# Mutating a minibinder against a Polaribacter sensor kinase

The target was a hybrid sensor histidine kinase/response regulator from Polaribacter glomeratus.

Target sequence: MIVLIANAQDFSSKNQLLKFKQFSLTEGLSQSSVLCILQDSKGFLWFGTRDGLNKYDGHTFTSYRYNYKDKNSISNSYIKCLLEDKNGSIWVGTNNGLNKYITQTDNFIRYKGSNIDGSLINNEIWSLAATKTAYIWIGTNEGLEKFNINTGKSKHIVDKTQISTKNQIRSLFVTSNNNLWICNRENITIYNDQKKQPLCCLFEVEKVGYMKAELEFRY

Starting binder: MRRSPFRLFVILLDEGNRPTSLFIAETTDRRLLRRNIRALARSGLPLQLFMVRDGQTYQVYERRAAR

The two are predicted to dock like this:
Amino acid sequence: MIVLIANAQDFSSKNQLLKFKQFSLTEGLSQSSVLCILQDSKGFLWFGTRDGLNKYDGHTFTSYRYNYKDKNSISNSYIKCLLEDKNGSIWVGTNNGLNKYITQTDNFIRYKGSNIDGSLINNEIWSLAATKTAYIWIGTNEGLEKFNINTGKSKHIVDKTQISTKNQIRSLFVTSNNNLWICNRENITIYNDQKKQPLCCLFEVEKVGYMKAELEFRY
Amino acid sequence: MRRSPFRLFVILLDEGNRPTSLFIAETTDRRLLRRNIRALARSGLPLQLFMVRDGQTYQVYERRAAR
């Protein structure tokens, strides 16, 4: 439990403290800031950095980096996003491809764009979002993909506004009622498989201090 | 049915911007979550904050150490 991350005096009697569990990171992470983090259903922690993926079991780190001599290594060491699918499998988005972690062999299957039908439209993976189905959403540098975790095939999503199909998809969020919020650099679009509703959510980013608006999700 | 909790991950950074500690808390109380995030952001400590809900992670704040 964190009693004093920010000094207890910064938490007045009006501001109750959350109860934190603490973990030391000094043994295994690279010099890079953490870009993404995931706690999987088995209790492992996963940290994505600019220089590799790290798995932490509470005691030791295992690091995964691109190795040009190993086709089963992660496709790129610049890790941008992490996701656990409905089956408990871990997916890793990188600057050069999507990866499925294979627990049995402690390595990866790579998914990259090619001339083969059903491959990814773009290899720069910015964001991932789970569904409760066999599909996951992939935000790429060139639009939105619907990816089937069983077949390994993706479908590029074309909507009538063409915003989600021609823009860098920086962030994806699936709401509790299964709407997909698609964030690019300029706009937020709400997507449903049968219809689309453009909506701008207020994101207030204070350049100094803290980010305020993204904490106020509406159900 | 009970709503999924928010999880707040706090990563402390040292003077070289290396991650040193991870703190994890859970809550369903959005006001409490917001108050804690604000307090951490105002602390002046070099840190990163991530919020996790329904298997999705969002970085919501970062302050790096000055070099």

All structures and binding effects here were predicted from modelled interfaces, not measured.

## Trial 1: Leu32Arg/Leu40Val

According to the prediction, Leu32Arg/Leu40Val bound far worse than the parent, our best design so far. In the binder's helix, Leu32 had rested against target Gln16 and Leu18, and Leu40 against Ile5. Adding charge and trimming a side chain may have spoiled this greasy face, but no reliable pose emerged to tell us.

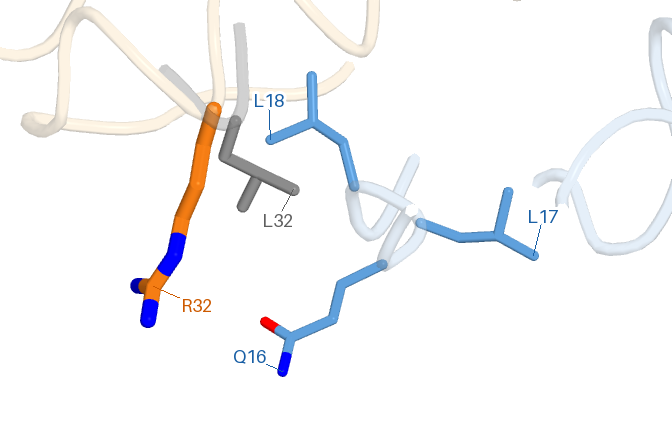
Leu32Arg laid onto the parent's pose near target Gln16, Leu17 and Leu18, with the old side chain gray, the new one orange and target residues blue. Throughout, dashed lines are the polar contacts of just the one model drawn; only those that persist from model to model count as bonds in the text.

## Trial 2: Leu22Gln/Arg63Phe

In simulations, Leu22Gln/Arg63Phe bound far less favorably than the parent, and its placement was uncertain. Binder Leu22, on strand 2, had nestled among target Phe23, Leu25, Ile37 and Phe47, while Arg63 had no lasting contact. We can suspect the polar amide, a poor match for such oily neighbors.

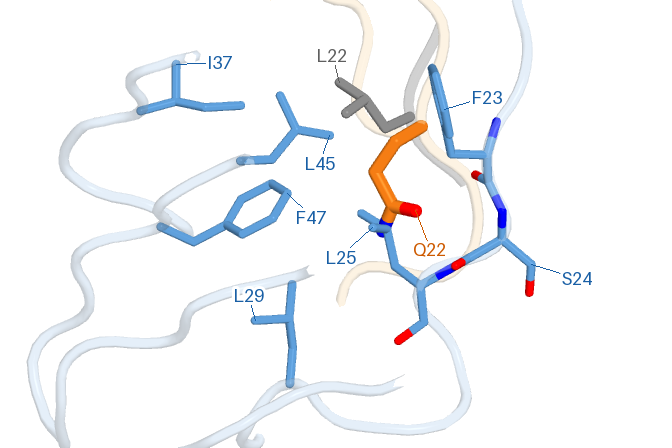
Leu22Gln laid onto the parent's pose near target Phe23, Leu25, Ile37 and Phe47.

## Trial 3: Asn36Gln/Thr57Val

With Asn36Gln/Thr57Val, the binder's predicted hold was about unchanged, so we kept the parent. In the helix, Asn36 had hydrogen-bonded to the backbone of target Gln16 and Leu18; the longer glutamine reached that of Asn15, Leu17 and Leu18. On strand 4, valine lacked threonine's hydroxyl and lost its bond to the target's Ile37 backbone. Perhaps a gain and a loss cancelled.

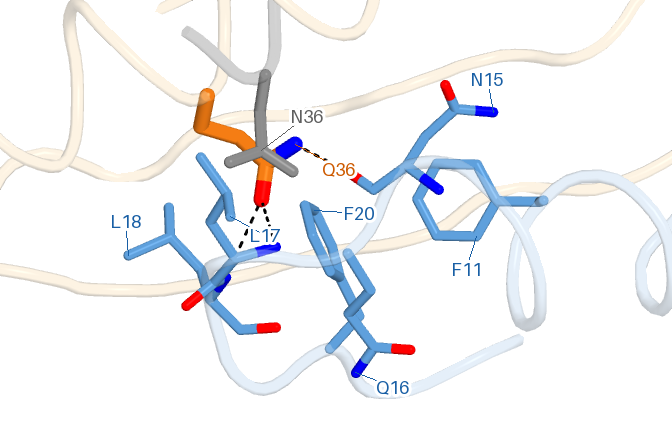
Asn36Gln beside target Asn15, Gln16, Leu17 and Leu18.

## Trial 4: Phe23Tyr/Asn36Gln

For Phe23Tyr/Asn36Gln, computed binding was stronger than the parent's. On binder strand 2, Tyr23 stayed against target Phe20, traded Ile2 for Phe11 and added a hydrogen bond to Gln22. Binder Gln36 again engaged the target's loop backbone. Either could have helped, and we carried both forward.

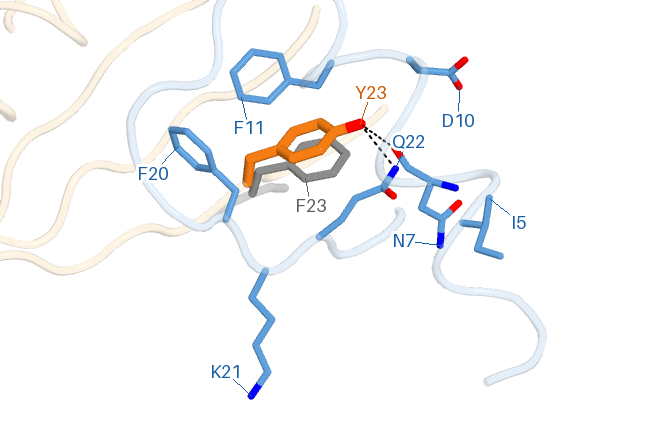
Phe23Tyr beside target Phe11, Phe20 and Gln22.

## Trial 5: Ala25Phe/Leu33Val

Here's the takeaway for Ala25Phe/Leu33Val: predicted binding deteriorated. Binder Ala25, on strand 2, had fitted against target Leu18 and Phe20. The phenylalanine met Ala8 and Phe20 instead, the binder shifted, and its Leu8 and Val10 came away from target Phe20. Helix position 33 still touched target Phe217, so crowding at 25 seemed the likelier cause.

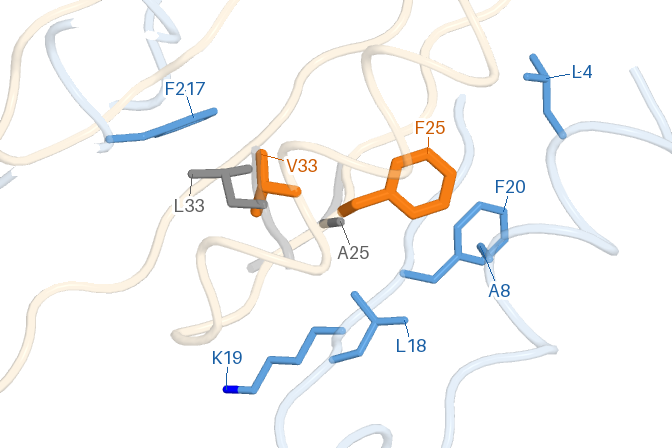
Ala25Phe/Leu33Val with target Ala8, Leu18, Phe20 and Phe217.

## Trial 6: Leu22Pro/Leu40Phe

The prediction had Leu22Pro/Leu40Phe binding worse than the parent. Binder Phe40 added target Phe20 to its Phe11 contact, but Pro22 let go of target Leu25, Ile37 and Leu45. The pose moved, and binder Thr20 lost its backbone pairing with target Leu25. Proline, short and awkward in a strand, probably disturbed this edge.

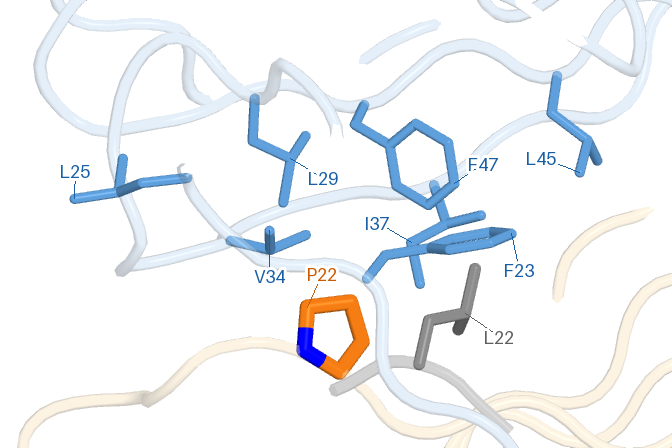
Leu22Pro among target Phe23, Leu25, Val34, Ile37 and Phe47.

## Trial 7: Val52Glu/Tyr58Phe

In the simulated complex, Val52Glu/Tyr58Phe bound far more favorably than the parent. On binder strand 3, Val52 had made no stable contact, whereas glutamate reached target Leu38. On strand 4, Phe58 kept target Phe173 and added Lys212 and Ala213, perhaps settling more easily without a hydroxyl. Binder Arg7 also gained a bond to the target's Gln39 backbone. We couldn't divide the credit, and both mutations entered the parent.

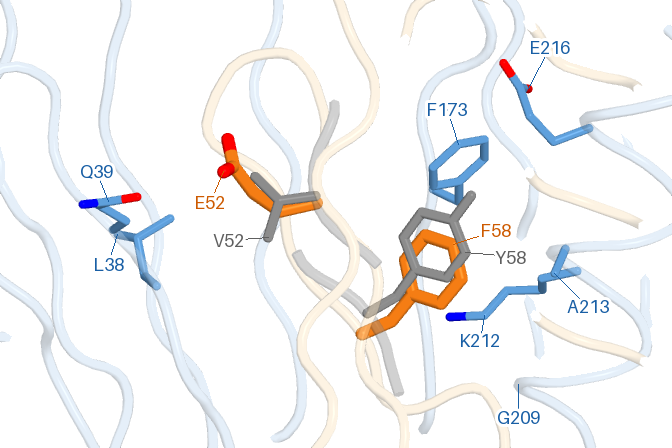
Val52Glu/Tyr58Phe with target Leu38, Phe173, Lys212 and Ala213.

## Trial 8: Tyr23Glu/Gln36Glu

With Tyr23Glu/Gln36Glu, the modelled grip was weaker than the parent's. Binder Glu23 lost the contact with target Phe11 and the hydrogen bond to Gln22, while Glu36 lost the bonds to the target's Leu17 and Leu18 backbone. Unlike glutamine, a charged glutamate cannot donate to backbone carbonyls, which may explain that second loss.

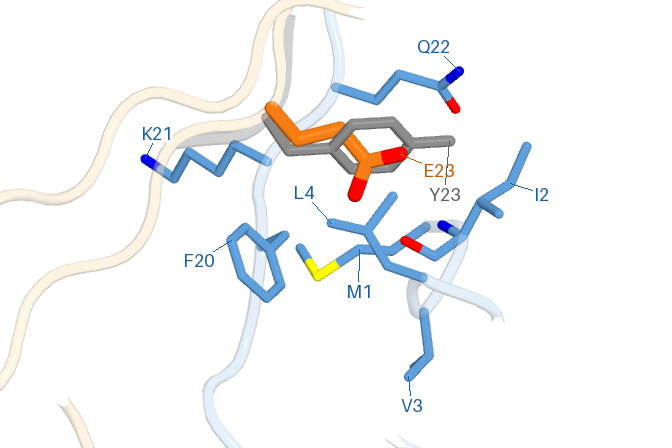
Tyr23Glu beside target Phe20, Lys21 and Gln22.

## Trial 9: Tyr23Ile/Ile24Tyr

When we assessed Tyr23Ile/Ile24Tyr, predicted binding was far weaker than the parent's. Binder Ile23 no longer reached target Phe11. Next door, Tyr24 gave up isoleucine's contacts with target Phe23 and Leu45 and hydrogen-bonded to Gln39, which binder Arg7 released. The new bond apparently couldn't repay those losses.

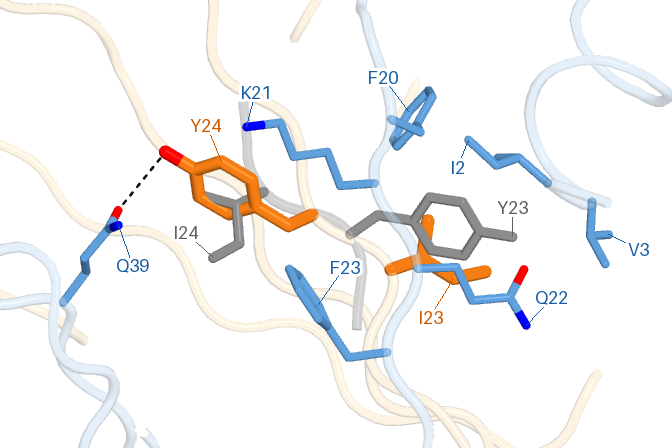
Tyr23Ile/Ile24Tyr with target Phe20, Gln22, Phe23 and Gln39.

## Trial 10: Arg34Val/Arg53Tyr

The takeaway for Arg34Val/Arg53Tyr was that computed binding held roughly steady, and the parent stayed. Binder helix position 34 lost touch with target Phe217. On strand 3, Tyr53 exchanged arginine's salt bridge to target Glu216 for contact with Phe173. Neither arginine looked indispensable, though the new ring may have compensated.

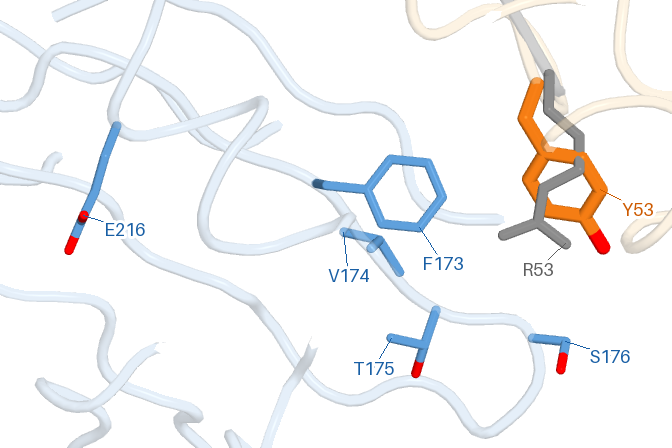
Arg53Tyr near target Phe173 and Glu216.

## Trial 11: Ala25Tyr/Arg35Leu

Ala25Tyr/Arg35Leu was predicted to bind far worse than the parent. In the binder's helix, Arg35 had only grazed target Leu17, and leucine found no regular partner. Tyr25 left target Leu18 for Ile5, the binder shifted, and its Leu8 lost target Phe20. Remember phenylalanine here? Both rings pointed to a shortage of room.

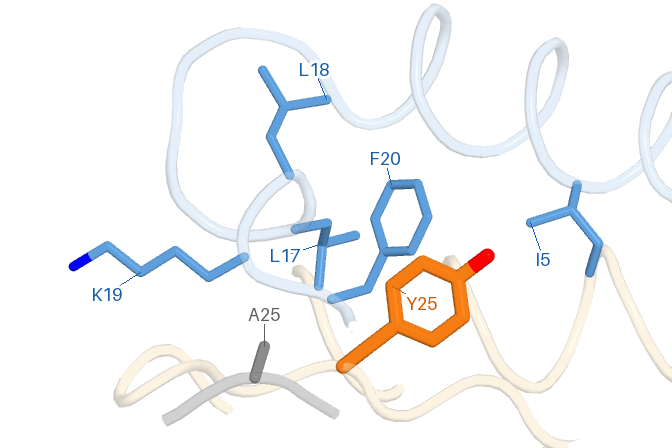
Ala25Tyr near target Ile5, Leu18 and Phe20.

## Trial 12: Ser43Ala/Thr57Ile

In simulations, Ser43Ala/Thr57Ile bound far less favorably than the parent, with no trustworthy pose. Binder Ser43, in the helix, had lacked a consistent contact, while Thr57 had bonded to the target's Ile37 backbone and touched Leu38. But valine also lacked that hydroxyl and was tolerated alongside Asn36Gln, so isoleucine's extra bulk, or the serine change, may have mattered.

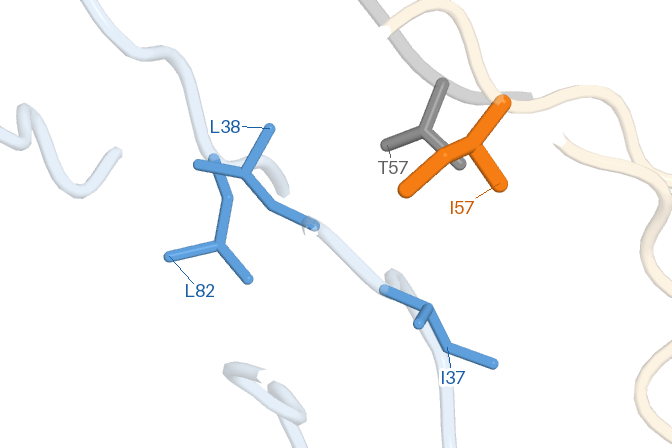
Thr57Ile near target Ile37, Leu38 and Leu82.

## Trial 13: Leu22Ala/Phe50Gln

With Leu22Ala/Phe50Gln, the predicted hold was far weaker than the parent's. Binder Ala22 kept its backbone pairing with target Phe23, but its side chain reached only Leu25. On strand 3, Gln50 lost phenylalanine's contact with target Val34 while bonding to the Leu35 and Ile37 backbone. Again, hydrogen bonds seemed a poor substitute for buried nonpolar surface.

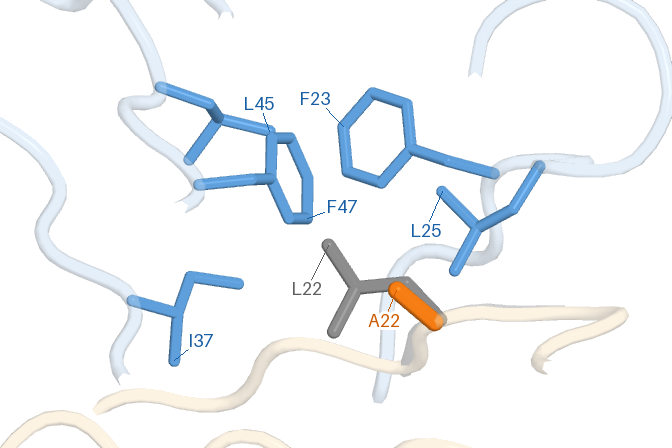
Leu22Ala among target Phe23, Leu25, Ile37, Leu45 and Phe47.

## Trial 14: Tyr23Phe/Arg34Pro

For Tyr23Phe/Arg34Pro, modelled binding was weaker than the parent's. Binder Phe23 lost the hydrogen bond to target Gln22 but gained contact with Ala8. Pro34 lost target Phe217, yet so had valine, without an overall penalty. If position 34 was responsible, proline's tendency to break helices was a more plausible reason.

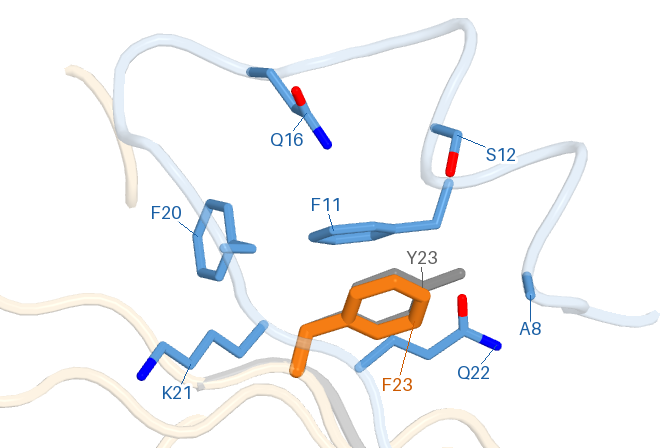
Tyr23Phe beside target Ala8, Phe11, Phe20 and Gln22.

## Trial 15: Phe9Met/Tyr23Phe

Here's the takeaway for Phe9Met/Tyr23Phe: predicted binding improved, and we kept both mutations. Binder Phe23 made the same contacts as in the previous trial, strengthening our suspicion of that proline. On strand 1, Met9 retained target Ile37 but gave up Leu38 and Gln39. Methionine's flexibility might have eased the fit, though the contacts didn't explain the gain.

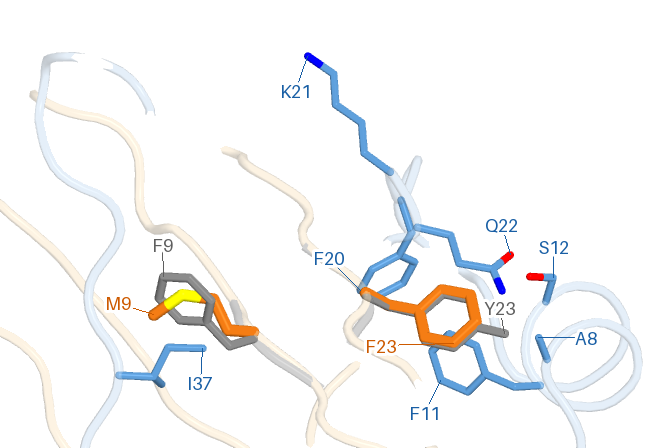
Phe9Met/Tyr23Phe with target Ala8, Phe11, Phe20 and Ile37.

## Trial 16: Glu52Gln/Gln56Asn

According to the prediction, Glu52Gln/Gln56Asn bound better than the parent, and both were retained. Like glutamate, binder Gln52 touched target Leu38 and bonded to the Gln39 backbone, so the charge appeared unnecessary. On strand 4, the shorter Asn56 kept target Ala129 and Ala130 but released Phe173 and Val174. Those contacts offered no clear reason for the improvement.

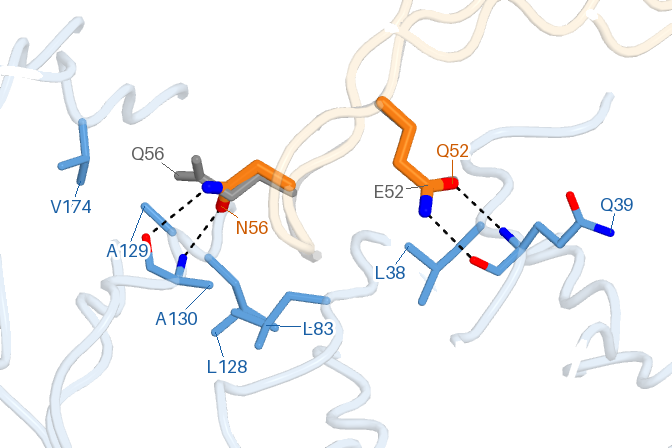
Glu52Gln/Gln56Asn with target Leu38, Gln39, Ala129, Ala130 and Val174.

## What this target wants

That last variant was our best, with a confidently modelled interface and far stronger predicted binding than the start. It carried Phe9Met/Asn36Gln/Val52Gln/Gln56Asn/Tyr58Phe, with position 23 back at phenylalanine.

Final binder: MRRSPFRLMVILLDEGNRPTSLFIAETTDRRLLRRQIRALARSGLPLQLFMQRDGNTFQVYERRAAR

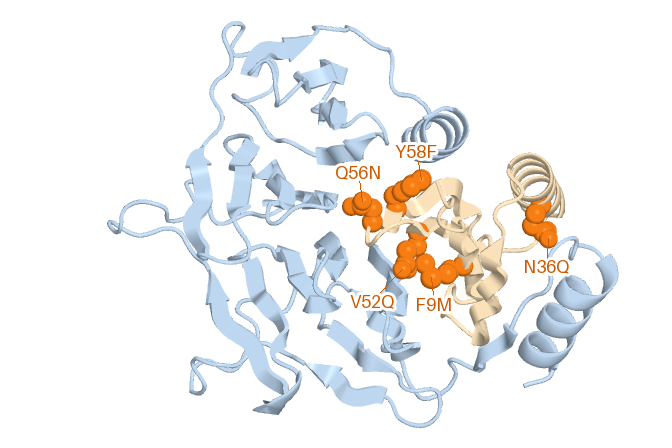
The whole final complex, with the target pale blue, the binder pale orange and side chains that differ from the start as orange spheres.

So what did the predictions favor? Bearing in mind that mutations always came in pairs, they favored binder strand 2 paired with the target's backbone, with Leu22 and Ile24 against the nonpolar patch around target Phe23 and Leu45. They favored an aromatic ring at binder 23, near target Phe11 and Phe20, a small residue at 25, and Phe50 against target Val34 and Ile37.

Around that core, they favored leucines at binder 32 and 40, Met9 against target Ile37, and Phe58 against target Lys212 and Ala213. Polar groups seemed most useful where they met target backbone: binder Gln36 at Leu17 and Leu18, Gln52 at Gln39, Asn56 at Ala130, and Thr57 at Ile37.

The predictions argued against shrinking binder Leu22 or making it polar, against rings at 24 or 25, glutamates at 23 and 36, isoleucine at 57, and proline at 22 or 34. Above all, they discouraged trading the core's nonpolar contacts for extra hydrogen bonds.